Client: The target is a Mycobacteriaceae protein containing a transcription elongation factor GreA/GreB C-terminal domain: MPSTNGIDARDQLILDGQAVPGAWVTVSFNGDPDDTDVFQLVLPAEAKALGDTCSVECPLGKALVATHIGETRRYMTESGRSMAITVLAVDSVNPNATAGR

My starting antibody Fv is: VH: QVQLVESGGGVVRPGRSLRLSCAASGFSLHGRSMNWVRQAPGKGLEWVAYIHFDSGDTYYRDSVKGRFTISRDDSKNTLYLQMNSLRTEDTAVYYCARPKNVVPPDSPPYPIMDVWGLGTTVTVSS VL: DIVMTQSPLSLSVTPGEPASISCRSSQSLVDSDGRNALDWYLQKPGHSPQLLIYLASNRFSGVPDRFSGSGSGTEYTLKISRVEAEDVGVYYCMQQLELPTTFGQGTKLEIK

Predicted complex (target, then binder):
Amino acid sequence: MPSTNGIDARDQLILDGQAVPGAWVTVSFNGDPDDTDVFQLVLPAEAKALGDTCSVECPLGKALVATHIGETRRYMTESGRSMAITVLAVDSVNPNATAGR
Amino acid sequence: QVQLVESGGGVVRPGRSLRLSCAASGFSLHGRSMNWVRQAPGKGLEWVAYIHFDSGDTYYRDSVKGRFTISRDDSKNTLYLQMNSLRTEDTAVYYCARPKNVVPPDSPPYPIMDVWGLGTTVTVSS
Amino acid sequence: DIVMTQSPLSLSVTPGEPASISCRSSQSLVDSDGRNALDWYLQKPGHSPQLLIYLASNRFSGVPDRFSGSGSGTEYTLKISRVEAEDVGVYYCMQQLELPTTFGQGTKLEIK
Repeated sequence: MPSTNGIDARDQLILDGQAVPGAWVTVSFNGDPDDTDVFQLVLPAEAKALGDTCSVECPLGKALVATHIGETRRYMTESGRSMAITVLAVDSVNPNATAGR
Repeated sequence: QVQLVESGGGVVRPGRSLRLSCAASGFSLHGRSMNWVRQAPGKGLEWVAYIHFDSGDTYYRDSVKGRFTISRDDSKNTLYLQMNSLRTEDTAVYYCARPKNVVPPDSPPYPIMDVWGLGTTVTVSS
Repeated sequence: DIVMTQSPLSLSVTPGEPASISCRSSQSLVDSDGRNALDWYLQKPGHSPQLLIYLASNRFSGVPDRFSGSGSGTEYTLKISRVEAEDVGVYYCMQQLELPTTFGQGTKLEIK
């Protein structure tokens, strides 16, 4: 979402708790509050082989895009299993992010 | 109660195949990047293969590329390592390991291998 | 591939005395966020590996504070301030900057 009038609209969406590319998203799986993890939602070109990136074009990433804190989404894994994820938090955590933003 | 249990190891001749399984309990295997790590008798740890938690992309050490295939079955909550064209150099205990993200203060999440299985032994000999 | 080199490869330590293990990488382990992508594992006799230290200096949950890690770039150190009998085993450093993730050769710690 481009903006010509100030703060990056993407950063504002993250501050408002929306899972967009660049956001760190904490989820729980299948309604289990003890089965949690955190990922960075990214565009495909930004995906890393090692680590915690989750591309918007892959099953989990696609399910997370545009969700808000508290939402639950269902999606199909590549093996055909239906899964549920609940968004617990959305953050923009990067201590060096201000250098180019 | 998070647990990983490997199975499927055995004694085989060079050129044969084995399929290792890693059964996960206490968490969903889907959503976790998973590793196979091996240890030859009396030797150190050696990373073998990795499957990315969402894309399903797979990565291998050079010495096993084209022979080994990592995969998973989310319906059985089980990780696999298909090992074809086995060589004596593949003799090892094979571990599966689960990463978990830790979130240091003011830092992006970082994956650590917090749960390891007990291992399953593969012996390749004439 | 990033080569990880540990020294010494074995240590014999009197209980209550300190121990120090070095790990050197063939290239910098500093990631794009400025973090040192270096972890330390202990494999006790008859057990699978367990995490001790992550990101060079952070103790994992439940790890006694006699374990500390330090270093940056290509040189890292694990220290045990006072070795106890339960600390015996093989210590591995591991880089996770890039695939393939690679381990050092291991350092066997024994009690004199």

Consultant: All structures and binding effects here are computed, not measured.

Client: I number each chain sequentially, marking heavy H:, light L: and leaving target residues unprefixed. H:S33, in CDR-H1, has no stable target contact. Would H:S33K bind better or worse than the start?

Consultant: Far worse, by prediction. No reliable pose emerges, so I can only suspect that the long, charged lysine doesn't fit.

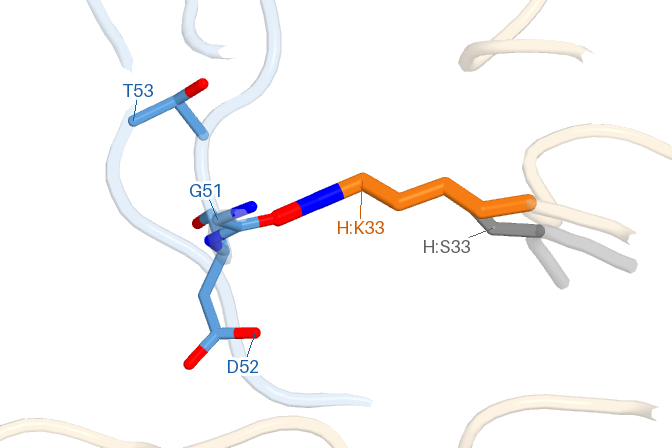
H:S33K near G51, D52 and T53, with the old side chain gray, the new one orange and target residues blue. Dashes in these pictures mark polar contacts in a single prediction; some don't hold up in repeat predictions, and the text doesn't count them.

Client: H:P109, in CDR-H3, rests against W24 and V38. Is H:P109L expected to keep, gain or lose binding?

Consultant: Likely to lose binding. Leucine's placement is uncertain; proline's rigid ring may shape the loop against this hydrophobic patch.

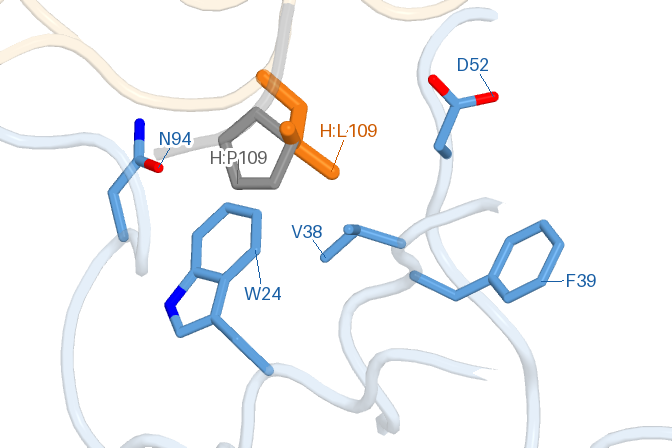
H:P109L with W24 and V38.

Client: H:D54, in CDR-H2, touches C54 and C58. Before I order H:D54I, does it hurt binding?

Consultant: Yes, predicted binding suffers badly. There is no dependable pose, but the site may need aspartate's polar end.

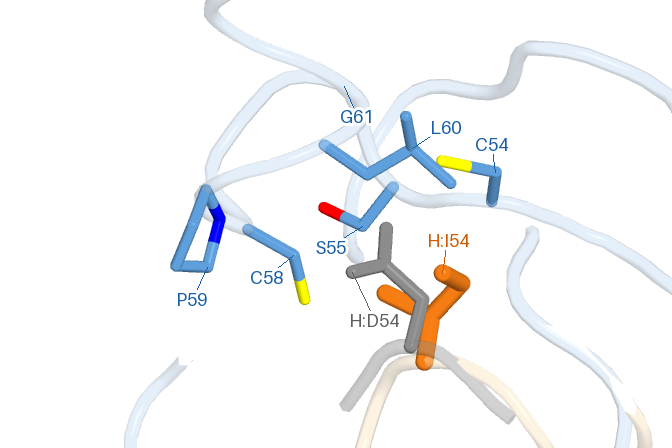
H:D54I with C54, C58 and L60.

Client: H:P99, in CDR-H3, makes no consistent contact. Would H:P99F bind better or worse?

Consultant: Better, in the prediction, so it becomes the running best. Phenylalanine reaches L50, as does L:Q96 now. Covering that hydrophobic loop residue probably explains the gain.

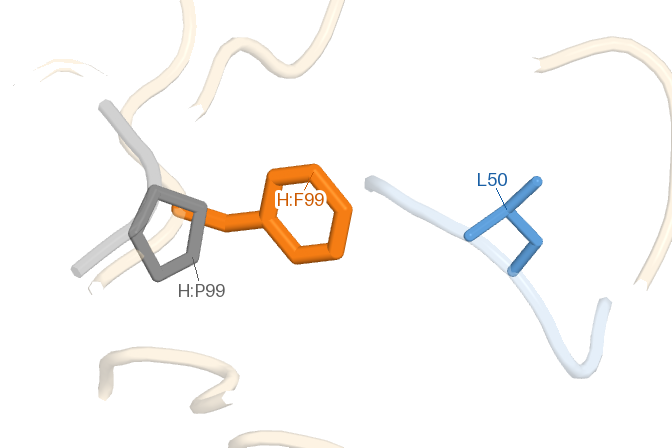
H:P99F with L50.

Client: In this design H:D54 touches C54, C58 and L60 and hydrogen-bonds to the backbone of L60 and G61. What is expected of H:D54L?

Consultant: A large loss of binding, with no trustworthy pose. Leucine is similar in shape, but its side chain cannot accept hydrogen bonds, a plausible cause.

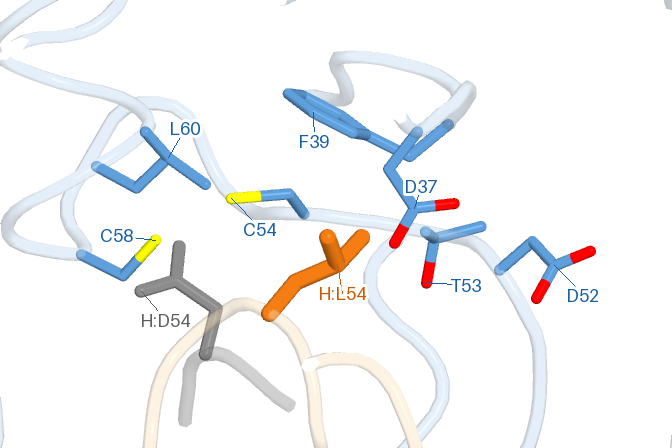
H:D54L with C54, C58 and L60.

Client: H:R32, in CDR-H1, forms salt bridges with D35 and D37 and a hydrogen bond to the T36 backbone. Does H:R32Y hurt?

Consultant: Yes, modelled binding suffers greatly. The pose is unresolved, but neutral tyrosine presumably cannot replace a positive charge beside two aspartates.

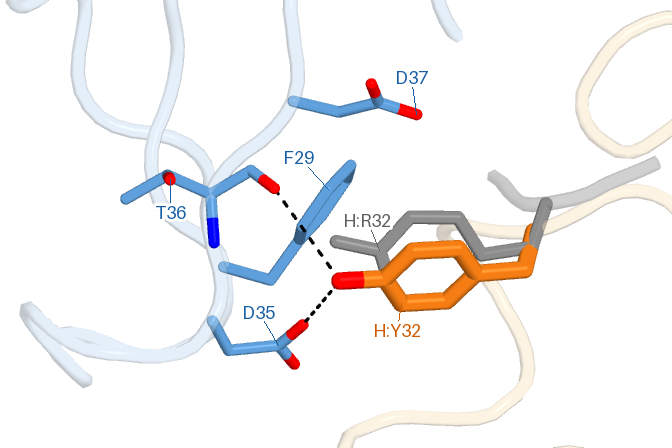
H:R32Y with D35, T36 and D37.

Client: H:S28, also in CDR-H1, touches F29, and its backbone hydrogen-bonds to D35. Would H:S28T bind better or worse than the running best?

Consultant: Better, as computed, and it carries forward. Threonine keeps those contacts, reaches M83 and adds hydrogen bonds to N30 and D35. The backbone of framework residue H:D74 also bonds to S79. The extra methyl may add packing while orienting the hydroxyl.

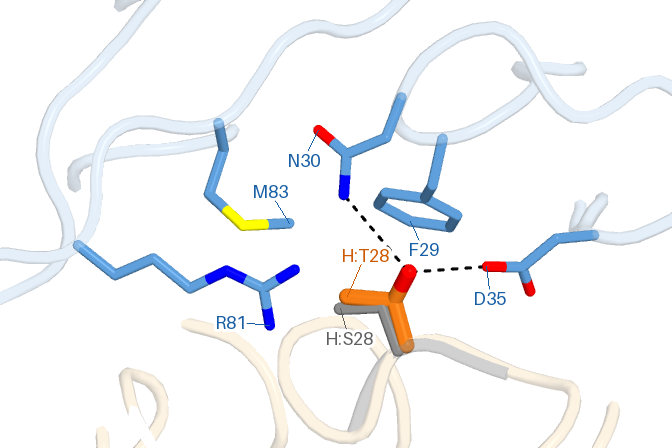
H:S28T with F29, N30, D35 and M83.

Client: H:D54 now also touches P59, while H:N101, in CDR-H3, hydrogen-bonds to D37 and the V38 backbone. Should H:D54S + H:N101L keep, gain or lose binding?

Consultant: Likely to lose a great deal, and no clear pose forms. Both mutations could break hydrogen bonds, so this step cannot apportion the blame.

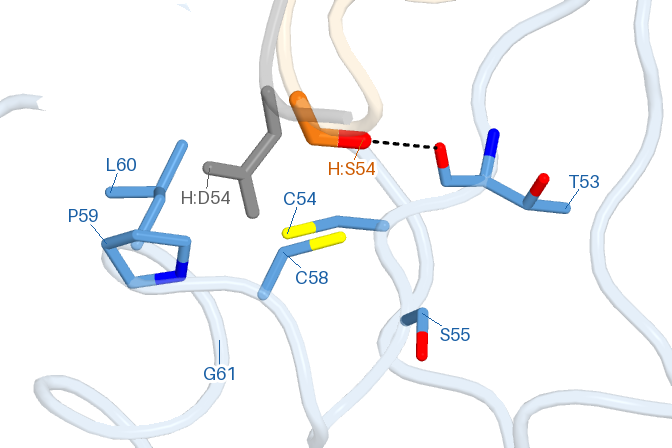
H:D54S with P59, L60 and G61.

Client: Does H:D54I hurt on the current running best, where the aspartate holds the L60 and G61 backbone?

Consultant: Yes, predicted binding falls sharply. Isoleucine still meets C54, C58 and L60, but both hydrogen bonds vanish. H:F53 also loses T53 and C54, and H:D74 loses S79. Hydrophobic contact apparently cannot replace the polar anchor.

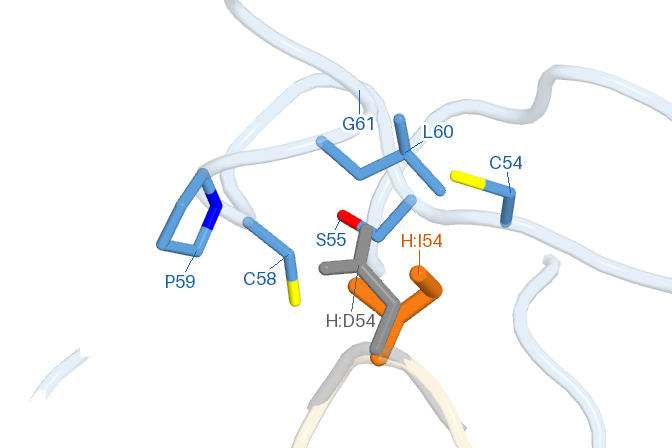
H:D54I with C54, C58, L60 and G61.

Client: Next door, H:S55 only grazes C58 and E78. Would H:S55T bind better or worse?

Consultant: Neither; it is predicted about the same, so serine stays. Threonine settles against C58, H:N101 meets V38 and D52, and L:D33 forms a salt bridge with K48. However, H:F53 loses D52, H:D54 loses C54 and L:Q96 loses L50, so the changes may cancel.

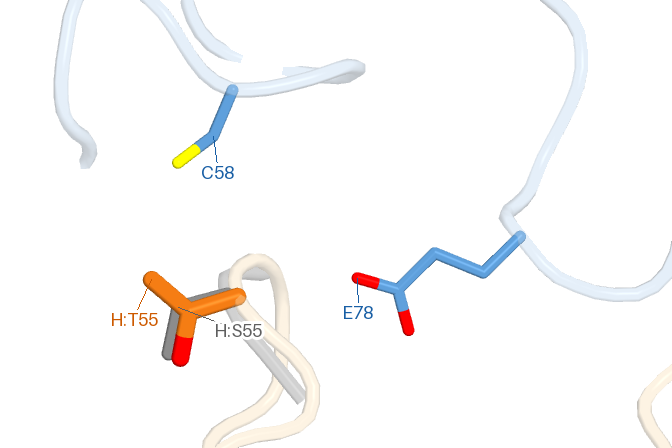
H:S55T with C58 and E78.

Client: H:H52, in CDR-H2, hydrogen-bonds to the T53 backbone. Is H:H52N expected to keep, gain or lose binding?

Consultant: Likely to lose heavily. No reliable pose shows why; asparagine is polar too, but may be too short to make that bond.

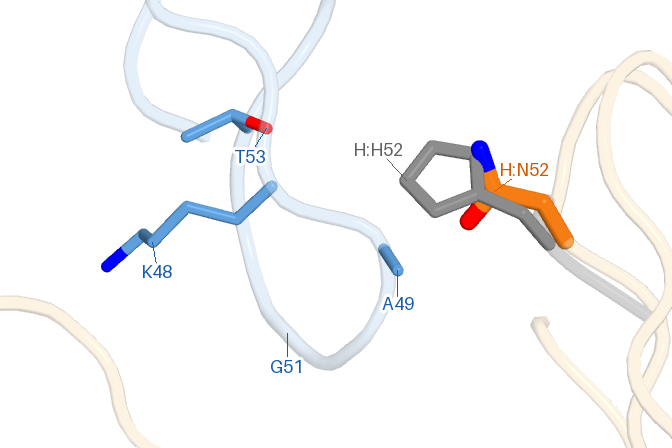
H:H52N laid onto the earlier design's pose, near G51 and T53.

Client: H:T28 lies against F29 and M83 and bonds to N30 and D35. Before I order H:T28M, does it hurt?

Consultant: Yes, computed binding suffers. Methionine keeps the packing and the backbone bond to D35, but lacks the hydroxyl's two hydrogen bonds, probably the main cost. H:F53 also loses D52, and H:D74 loses S79.

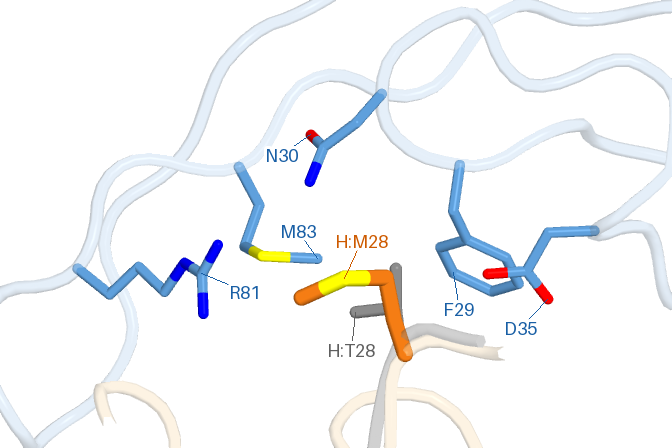
H:T28M with F29, N30, D35 and M83.

Client: H:H52 bonds to the T53 backbone, and L:L99, in CDR-L3, touches L50. Would H:H52F + L:L99I bind better or worse?

Consultant: Far worse, by prediction, with no settled pose. Phenylalanine lacks histidine's hydrogen-bonding nitrogens, which may matter, but the light-chain mutation could contribute too.

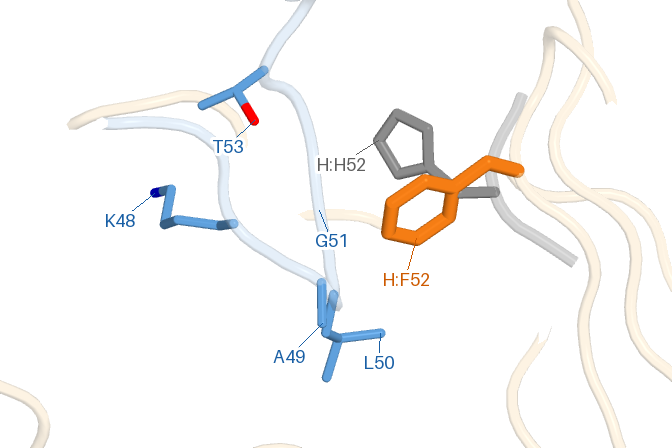
H:H52F laid onto the earlier design's pose, near L50 and T53.

Client: H:D54 holds the L60 and G61 backbone, and H:P111, in CDR-H3, rests on G51. What is expected of H:D54M + H:P111N?

Consultant: A large loss of binding. Methionine touches C54, C58 and L60 without the hydrogen bonds, while H:T28 loses N30, H:F53 loses C54 and H:D74 loses S79. New bonds from H:N111 to D52 and H:H52 to the G51 backbone apparently don't compensate. This fits the other H:D54 replacements, though neither mutation is isolated.

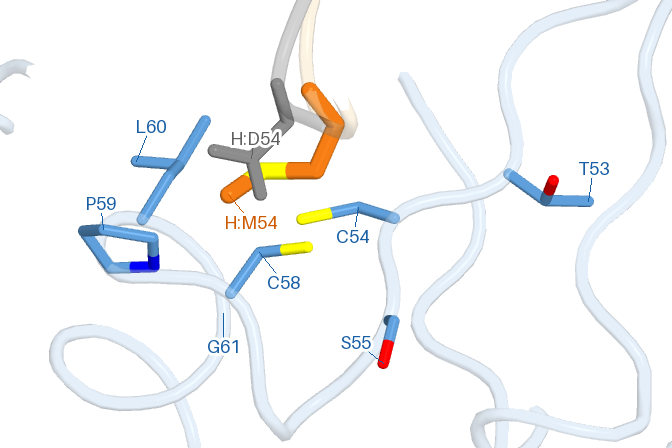
H:D54M with C54, C58, L60 and G61.

Client: H:H30, in CDR-H1, hydrogen-bonds to Y75 and lies against it and T77. L:T101, in CDR-L3, has no stable contact in the running best. Does H:H30G + L:T101I hurt?

Consultant: No, it actually helps predicted binding, and both carry forward. Glycine only brushes Y75 and M83, while isoleucine meets L50 as L:Q96 leaves it. H:D74 gains a hydrogen bond to S79, and H:N101 touches D52. Isoleucine may cover L50 better, or glycine may let the heavy chain settle; this step cannot separate them.

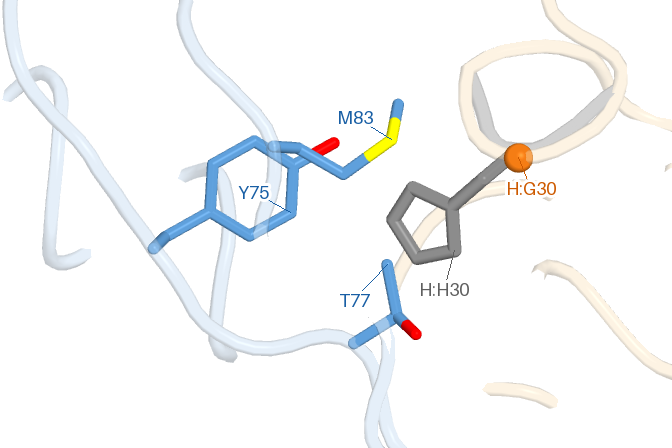
H:H30G with Y75, T77 and M83.

Client: H:R32 keeps its bonds to D35, T36 and D37 and also touches F29. Would H:R32N bind better or worse than the running best?

Consultant: Far worse, as modelled. Asparagine scarcely reaches D37, H:F53 loses D52 and H:D54 loses P59. As with tyrosine, the missing salt bridges are the likely cause.

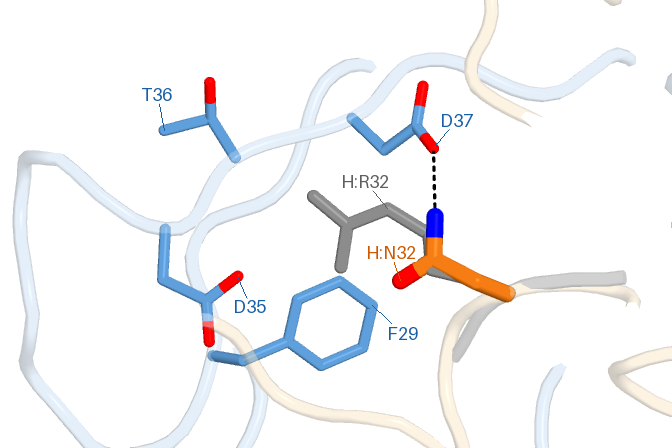
H:R32N with F29, D35 and D37.

Client: In CDR-H2, H:F53 nestles among F39, D52, T53, C54 and L60, while H:G56 just skims E78. Should H:F53H + H:G56H keep, gain or lose binding?

Consultant: Likely to lose severely, with no dependable pose. Histidine may be too polar for phenylalanine's site or too bulky for glycine's.

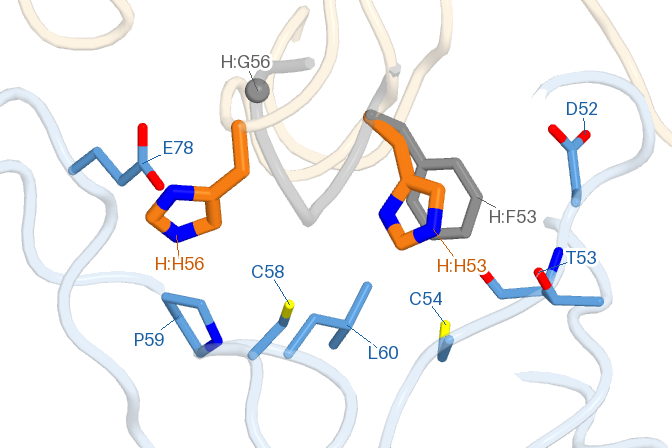
H:F53H + H:G56H laid onto the earlier design's pose, near C54, L60 and E78.

Client: Which design ranks highest overall?

Consultant: H:S28T + H:H30G + H:P99F + L:T101I, predicted to bind far better than the start, with a confidently modelled interface: VH: QVQLVESGGGVVRPGRSLRLSCAASGFTLGGRSMNWVRQAPGKGLEWVAYIHFDSGDTYYRDSVKGRFTISRDDSKNTLYLQMNSLRTEDTAVYYCARFKNVVPPDSPPYPIMDVWGLGTTVTVSS VL: DIVMTQSPLSLSVTPGEPASISCRSSQSLVDSDGRNALDWYLQKPGHSPQLLIYLASNRFSGVPDRFSGSGSGTEYTLKISRVEAEDVGVYYCMQQLELPITFGQGTKLEIK

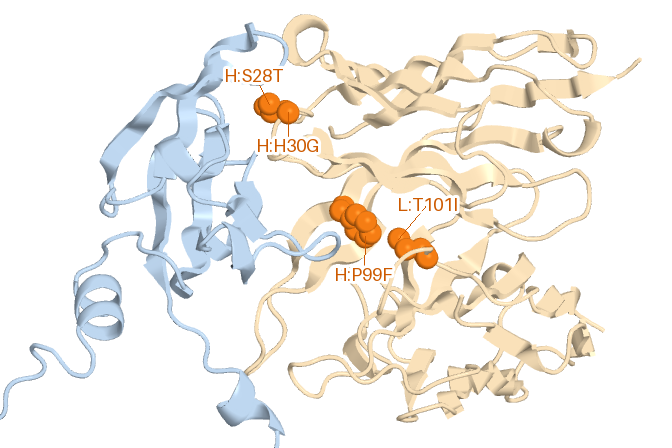
The final complex, with the target pale blue, the binder pale orange and side chains differing from the start as orange spheres.

Client: So what does this target want from a binder?

Consultant: The predictions favor specific polar anchors: a long, positive side chain at H:32 for D35 and D37, aspartate at H:54 for the L60 and G61 backbone, histidine at H:52 for the T53 backbone, and threonine at H:28 to combine packing with hydrogen bonds.

Around these, they favor hydrophobic cover: H:F99, H:Y50, L:L99 and L:I101 on L50, H:F53 against F39 and L60, and H:P108 and H:P109 on W24. Of those, only positions H:99 and H:109 are varied alone, and L:I101 is favored only as a pair with H:G30.

They argue against trading polar anchors for hydrophobic bulk, especially at H:54, against shortening H:R32 or H:H52 to asparagine, and against lysine at H:33 or leucine at H:109.